The target is a YciI family protein from Cellulomonadaceae: MRYLLVLTYGRIHGVPPADEWEADDVRAHAAYQEDLAAELRGRGELVETQAVAGPDGALVVTGDGANPPVLRDGALTEPALAGYWLVEVASEDRALEIAGRVSAAPGPRGEALQQPVEVRAVVGPRPQ

The starting design is a 79-residue minibinder: EKSEAEIILESLATVAEEIQDMSEEERKEFIEEYKEYLREELGEAGKAAIDVLDGADDGAALYNLRTLYYQYLYLRRNR

Predicted starting complex, target first:
Amino acid sequence: MRYLLVLTYGRIHGVPPADEWEADDVRAHAAYQEDLAAELRGRGELVETQAVAGPDGALVVTGDGANPPVLRDGALTEPALAGYWLVEVASEDRALEIAGRVSAAPGPRGEALQQPVEVRAVVGPRPQ
Amino acid sequence: EKSEAEIILESLATVAEEIQDMSEEERKEFIEEYKEYLREELGEAGKAAIDVLDGADDGAALYNLRTLYYQYLYLRRNR
Repeated sequence: MRYLLVLTYGRIHGVPPADEWEADDVRAHAAYQEDLAAELRGRGELVETQAVAGPDGALVVTGDGANPPVLRDGALTEPALAGYWLVEVASEDRALEIAGRVSAAPGPRGEALQQPVEVRAVVGPRPQ
Repeated sequence: EKSEAEIILESLATVAEEIQDMSEEERKEFIEEYKEYLREELGEAGKAAIDVLDGADDGAALYNLRTLYYQYLYLRRNR
């Protein structure tokens, strides 16, 4: 079963911008992400993880199949999509467990960020 | 000027963008060359970024720290 674990842009309450963190705290965050991805990959549970650019450059495209597409600036949603983990797991409980670990990535002083993670089931046949 | 944290974040974002279409062997070569660039151009200011790149074998940190860096840029620009 596949689940999309969604992260959004926006302020994490009580967390300063990452350029204001101590370098050691940025390093610990990076190591946590690497370790988590390696663990999931070793279990065959990581399909992919990606970041996307901020909403300032985003475009919304609308097409009717007959005319040139209509474009507008901005993100489709607020808060805007920032990134995702796509996981392949045996149960929803495992997807929620992984989402909790994504959310708990360390921030300043090693404290869990508690970043909100939206968990969405991927519906339909598994792609090859 | 730039903090060590900012240098780490920018370095990871740069590497992550450059390696997107590379093979695993090409990624390893590029990361080693980029660490040498940091060493030559930044000296001590680049050491923290080099240390992070040394631990980024699987590339997952590159992708997920890129999210953190783009959140930072977005928050600063929207004030």

The binder lays its fourth helix across a site built from the target's strands, helices and loops. There the target offers small alanine side chains and the rings of Tyr9, Trp21, His29 and Trp85, along with the charges of Asp19, Arg27, Glu34 and Arg41. The binder's first helix meets the target around Asp19 and Ala23, and the loop before its fourth helix lies against target Glu34. All structures and outcomes here are computed rather than measured, and real binding may differ. Each mutant is made from, and compared with, the best design so far, called the reference.

## Mutant 1: D54N/N64Q/Q71N

Binder Asp54 has no steady partner. Binder Asn64 rests on target Gln33 and Trp85 and hydrogen-bonds to Thr49, while binder Gln71 touches target Tyr9 and bonds to the Thr8 backbone.

The mutant is predicted to bind better and becomes the reference. In the binder, Asn54 stays free, Gln64 keeps the same partners, and the shorter Asn71 moves its hydrogen bond to the backbone of target Gly10. That may be a better fit, though the three changes share the credit.

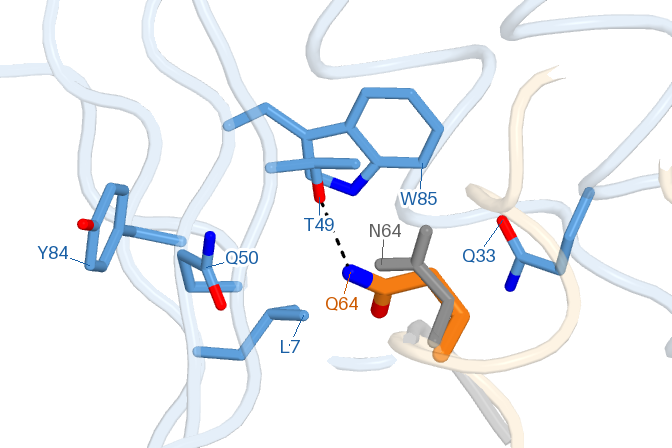
N64Q, with the old side chain gray, the new one orange, and target residues including Gln33, Thr49 and Trp85 blue. The close-ups each come from a single predicted structure, whose polar contacts are dashed; a bond that most other predictions lack is treated as absent in the text.

## Mutant 2: D51E

Asp51, in the binder's third helix, forms a salt bridge with target Arg27. Lengthening it is predicted to be tolerated, without gain, so the reference stands. Glutamate keeps the bridge and also leans on the arginine, which suggests that either acid can reach.

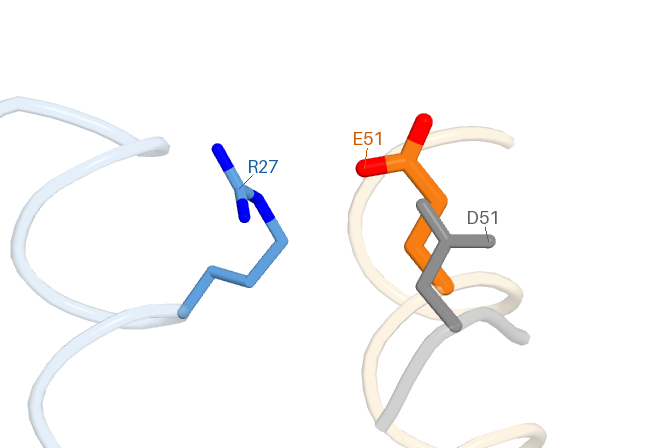
D51E beside target Arg27.

## Mutant 3: A5F/Y63L

Binder Ala5, in the first helix, sits against target Asp19, and binder Tyr63, in the fourth, against target Gln50. The pair is predicted to be severely damaging and is dropped. The binder can no longer be placed reliably, so there are no new contacts to read. A phenyl ring may crowd position 5, but losing the tyrosine could also matter.

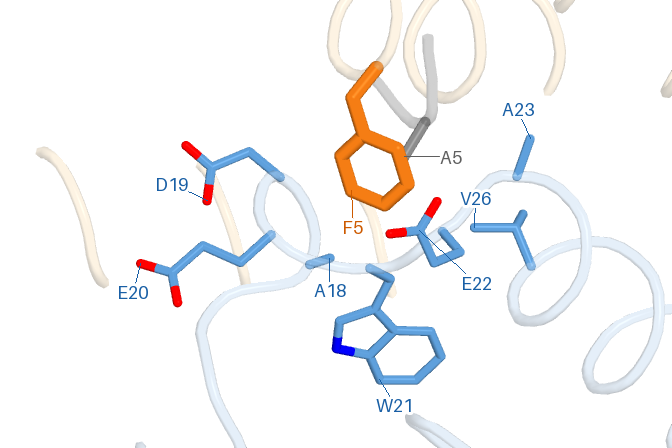
A5F with target residues including Asp19, Trp21 and Ala23.

## Mutant 4: E6Q/L65D

Binder Glu6 lies near the like charge of target Asp19, and binder Leu65 covers target Ala30. This mutant is predicted to bind worse and is set aside. Both new side chains touch those same partners, but binder Asp57 loses its backbone hydrogen bond to target Glu34. Pressing a carboxylate against an alanine methyl plausibly costs more than relieving the repulsion returns.

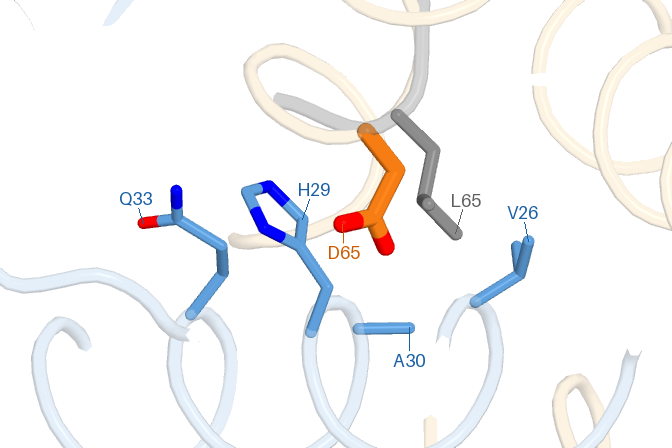
L65D with target Val26, His29, Ala30 and Gln33.

## Mutant 5: S3A/L75M

Near the binder's N terminus, Ser3 hydrogen-bonds to the backbone of target Asp19. Late in its fourth helix, Leu75 lies on target Gly10 and Arg11. The changes are computed to be unfavorable and are not kept. Methionine retains the leucine's partners, whereas alanine, lacking a hydroxyl, only grazes target Asp19. The lost bond is the likelier cause, even though binder Tyr72 gains one to that aspartate.

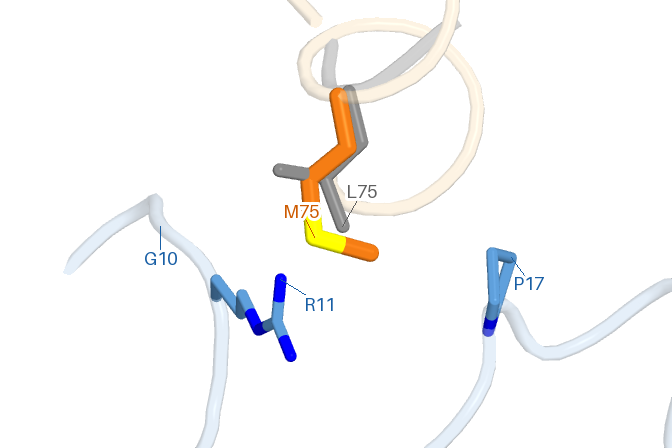
L75M with target Gly10, Arg11 and Pro17.

## Mutant 6: G55D/L65F/L75H

Binder Gly55 just brushes target Glu34, while the two leucines touch target Ala30 and the Gly10–Arg11 loop, respectively. Together the changes are predicted to destabilize the complex, leaving the reference in place.

Binder Asp55 stays marginal, Phe65 adds target Val26, and binder His75 bonds to the loop's backbone and reaches target Pro17. These added contacts do not explain the result.

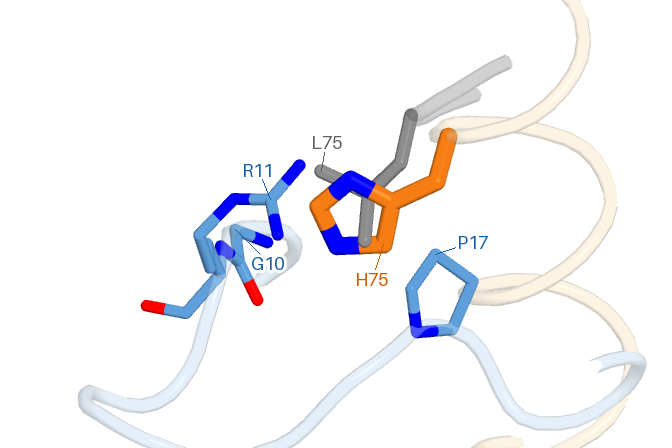
L75H with target Gly10, Arg11 and Pro17.

## Mutant 7: I8Y/N71I/N78K

Binder Ile8 touches target Ala23, binder Asn71 holds target Tyr9 and Gly10, and binder Asn78 skims target Asp56. The mutant is predicted to bind far worse and is discarded. No dependable arrangement of the complex emerges. Isoleucine cannot make the asparagine's hydrogen bond, and tyrosine may be too large at position 8, but neither explanation is tested alone.

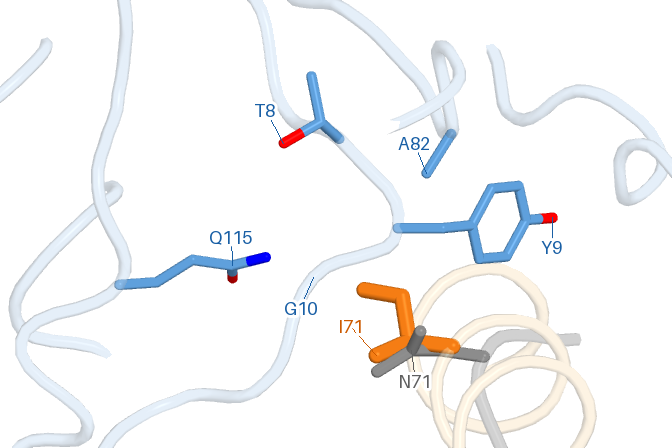
N71I with target residues including Thr8, Tyr9 and Gly10.

## Mutant 8: D57Q/Y70N

Binder Asp57, in the loop, bonds through its backbone to target Glu34, and binder Tyr70 lies against target Tyr9 and Ala53. The pair is predicted to be advantageous and is carried forward. Glutamine keeps the backbone bond, while asparagine touches only target Tyr9. No contact is gained, so the benefit may come from removing a negative charge near the target's glutamate.

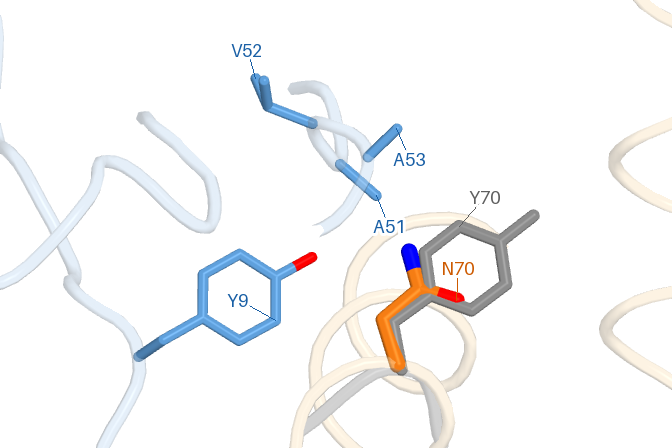
Y70N with target Tyr9, Ala51, Val52 and Ala53.

## Mutant 9: E1S/T67I

The binder's terminal Glu1 has no lasting contact, and its Thr67, midway along the fourth helix, touches target Ala82. The changes are predicted to stabilize the complex and enter the reference. Serine remains free, but isoleucine spreads over target Ala51, Ala82 and Gly83. These small strand residues probably leave room for a larger, nonpolar side chain, although a contribution from E1S cannot be excluded.

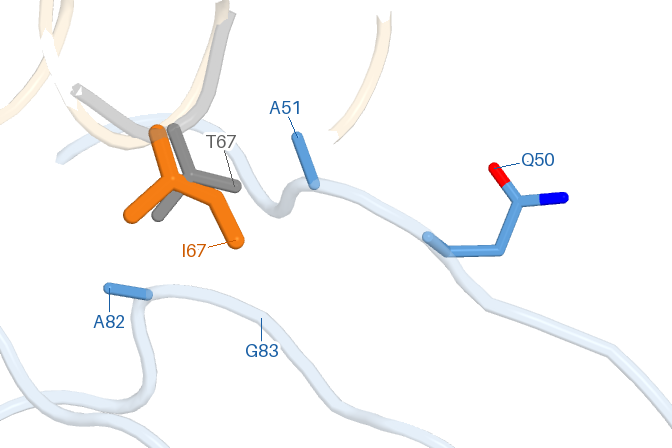
T67I with target Gln50, Ala51, Ala82 and Gly83.

## Mutant 10: Y63N/N71Q

Binder Tyr63 now lies along target Thr49 and Gln50, and binder Asn71 bonds to the target's Gly10 backbone. The outcome is computed to be strongly unfavorable, and neither change is kept.

Binder Asn63 finds the backbone of target Thr49, but the restored glutamine touches target Tyr9 without a hydrogen bond. The salt bridge to target Arg27 also goes. The shorter amide may suit position 71 better, though removing the ring at 63 could share the blame.

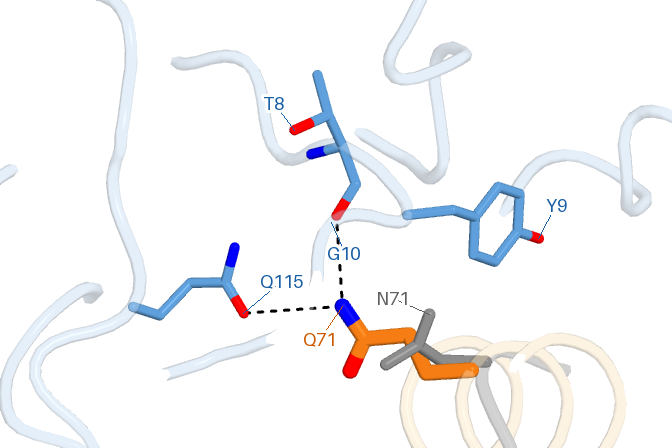
N71Q with target Thr8, Tyr9, Gly10 and Gln115.

## Mutant 11: A5H/E6D/L68I

Binder Ala5 touches target Asp19 and Trp21, binder Glu6 adjoins the same aspartate, and binder Leu68 nestles among target Ala18, Trp21 and His29. The combination is predicted to be very damaging, so the reference holds.

Histidine adds bonds to the target backbone and isoleucine keeps the leucine's partners, but binder Asp6 disengages and Ser3 loses its hydrogen bond. Bulk at position 5 may displace the first helix, which would also fit mutant 3.

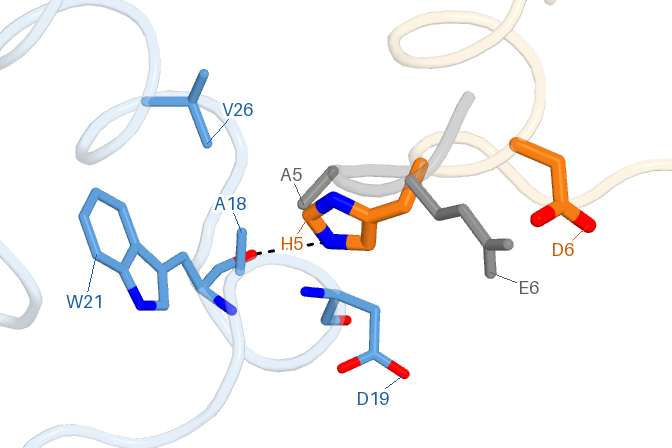
A5H/E6D with target Ala18, Asp19, Trp21 and Val26.

## Mutant 12: L75E

Binder Leu75, lying on target Gly10 and Arg11, is here changed alone. The mutant is predicted to bind about as well as the reference and is not adopted. Glutamate gives up target Gly10 but bonds to the Arg11 backbone, apparently an even trade. This position does not seem to require a hydrophobic side chain.

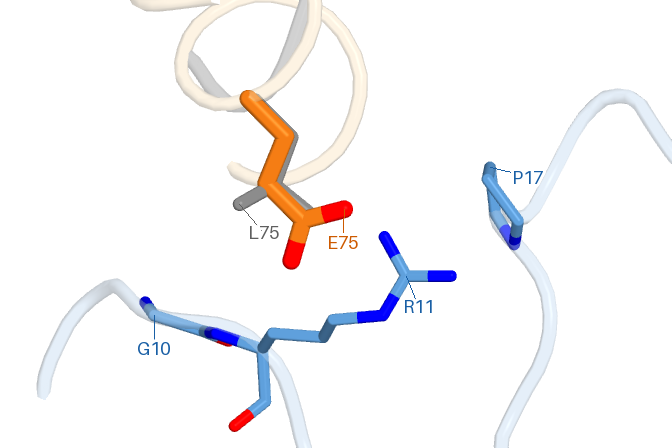
L75E with target Gly10, Arg11 and Pro17.

## Mutant 13: L68V/N71D

Binder Leu68 contacts target Ala18, Trp21 and His29, and binder Asn71 contacts target Tyr9 and Gly10. The pair is predicted to destabilize the complex greatly and is dropped. Valine falls short of target His29. Aspartate keeps the asparagine's contacts, hydrogen bond included, but brings a charge. Looser packing, the cost of taking that charge out of water, or both could be responsible.

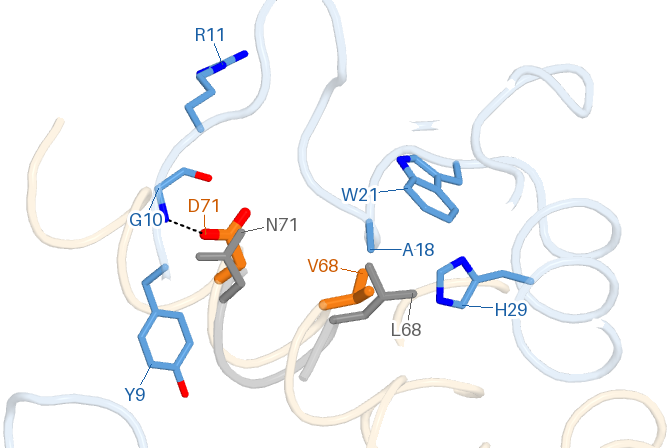
L68V/N71D with target residues including Tyr9, Gly10, Trp21 and His29.

## Mutant 14: E6R

Binder Glu6 sits against target Asp19, acid beside acid. Reversing its charge is computed to be highly unfavorable, and glutamate stays.

Arginine touches the aspartate without forming a salt bridge. Binder Ser3 and Ala5 lose their hold on it, binder Ser1 and Lys2 find new contacts, and the bridge to target Arg27 disappears. The N terminus seems to settle differently, so an apparent charge clash is not necessarily worth removing.

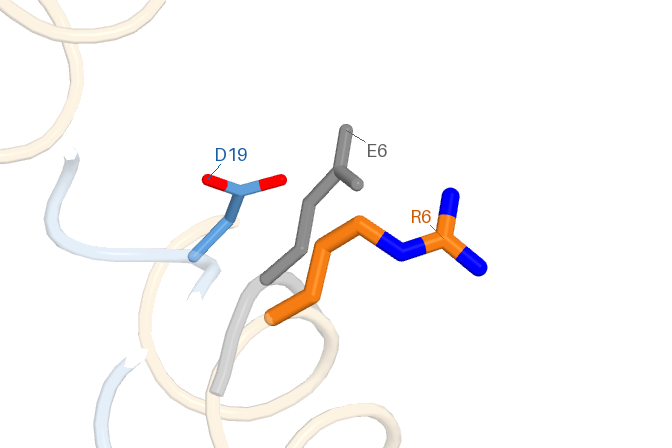
E6R beside target Asp19.

## Mutant 15: A56S/Y72M

Binder Ala56, in the loop, hardly reaches target Glu34, and binder Tyr72 rests on target Asp19. This mutant is predicted to bind better and takes over as the reference. Serine remains peripheral, while methionine covers target Ala18 as well as Asp19. Elsewhere, binder Gln64 gains a hydrogen bond to target Trp85, and binder Leu75 reaches target Pro17. A flexible chain in place of a rigid ring may help the fourth helix seat itself.

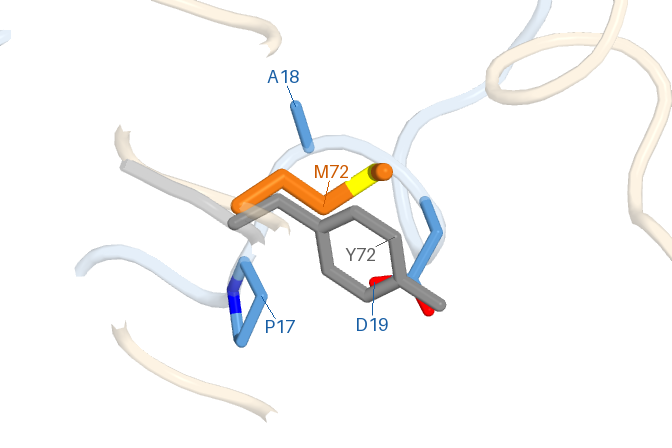
Y72M with target Pro17, Ala18 and Asp19.

## Mutant 16: I67T/N71E

Binder Ile67 covers target Ala51, Ala82 and Gly83, and binder Asn71 bonds to target Gly10. Replacing both is predicted to be severely damaging, and the reference is retained. Threonine makes only glancing contact, and glutamate stays on target Tyr9 without the backbone bond. Both losses probably count, in keeping with earlier mutants at these positions.

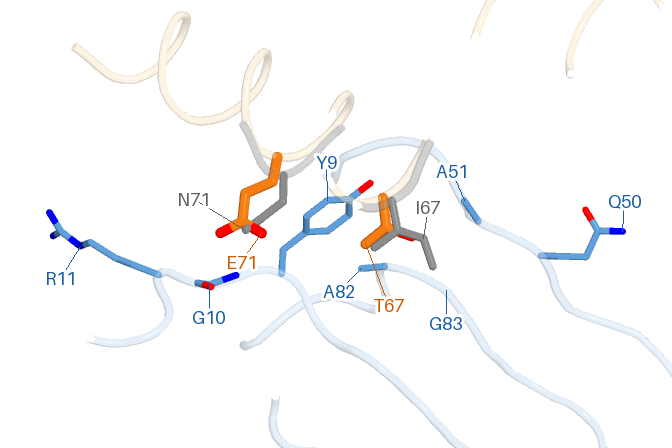
I67T/N71E with target residues including Tyr9, Gly10, Ala51 and Ala82.

## Mutant 17: G59L

Gly59, at the start of the binder's fourth helix, has no steady target contact in the reference. The change is computed to be favorable and is kept.

Leucine has no steady partner either, but binder Ser56 now bonds to the backbone of target Ala30, and the backbone of binder Asp58 to target Glu34, while some packing elsewhere is lost. The effect looks indirect: replacing a flexible glycine may steady the helix and the preceding loop.

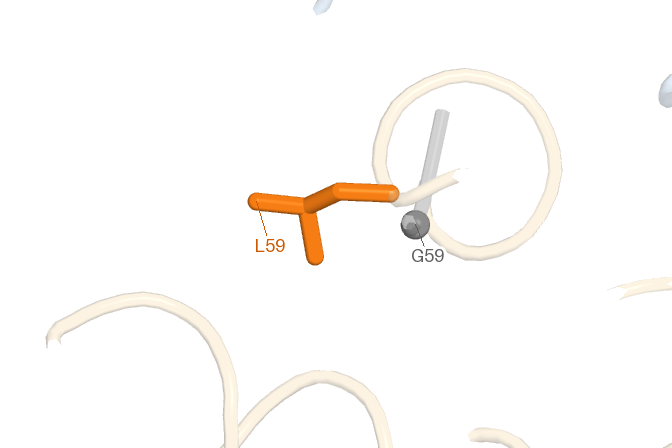
G59L, with no target residue near enough to be drawn.

## The resulting design

Mutant 17 is the best design overall and is predicted to bind far better than the start. It carries E1S/D54N/A56S/D57Q/G59L/N64Q/T67I/Y70N/Q71N/Y72M, and its interface is modelled with confidence.

Its sequence is: SKSEAEIILESLATVAEEIQDMSEEERKEFIEEYKEYLREELGEAGKAAIDVLNGSQDLAALYQLRILYNNMLYLRRNR

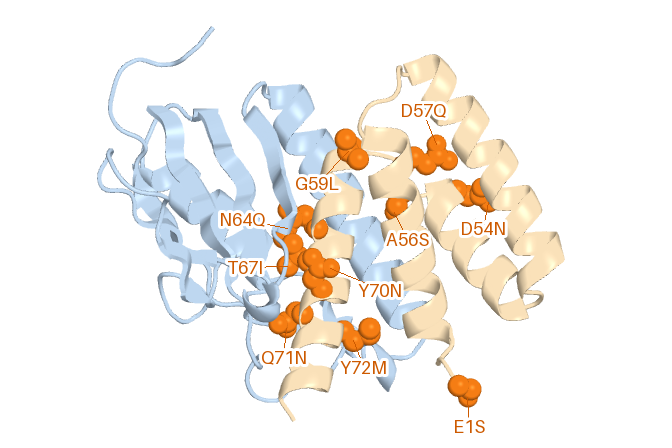
The final complex, with the target pale blue, the binder pale orange, and side chains that differ from the start as orange spheres.

The predictions favor an interface carried by the binder's fourth helix. Its nonpolar side chains are Ile67 over target Ala51, Ala82 and Gly83, Leu68 against target Trp21 and His29, Leu65 on target Ala30, and Met72 by target Ala18. Neutral amides supply hydrogen bonds, from binder Gln64 to target Trp85 and from binder Asn71 to the target's Gly10 backbone. Around this core, the favored binder keeps a hydroxyl at position 3, a small residue at 5, glutamate at 6 and tyrosine at 63, with a neutral residue at 57 and leucine rather than glycine at 59. Glutamate is tolerated at 51 and 75.

The predictions argue against arginine at binder position 6. Less certainly, because these changes came with others, they also disfavor bulk at 5, aspartate or phenylalanine at 65, threonine at 67, beta-branched residues at 68, and longer, charged or nonpolar replacements for asparagine at 71.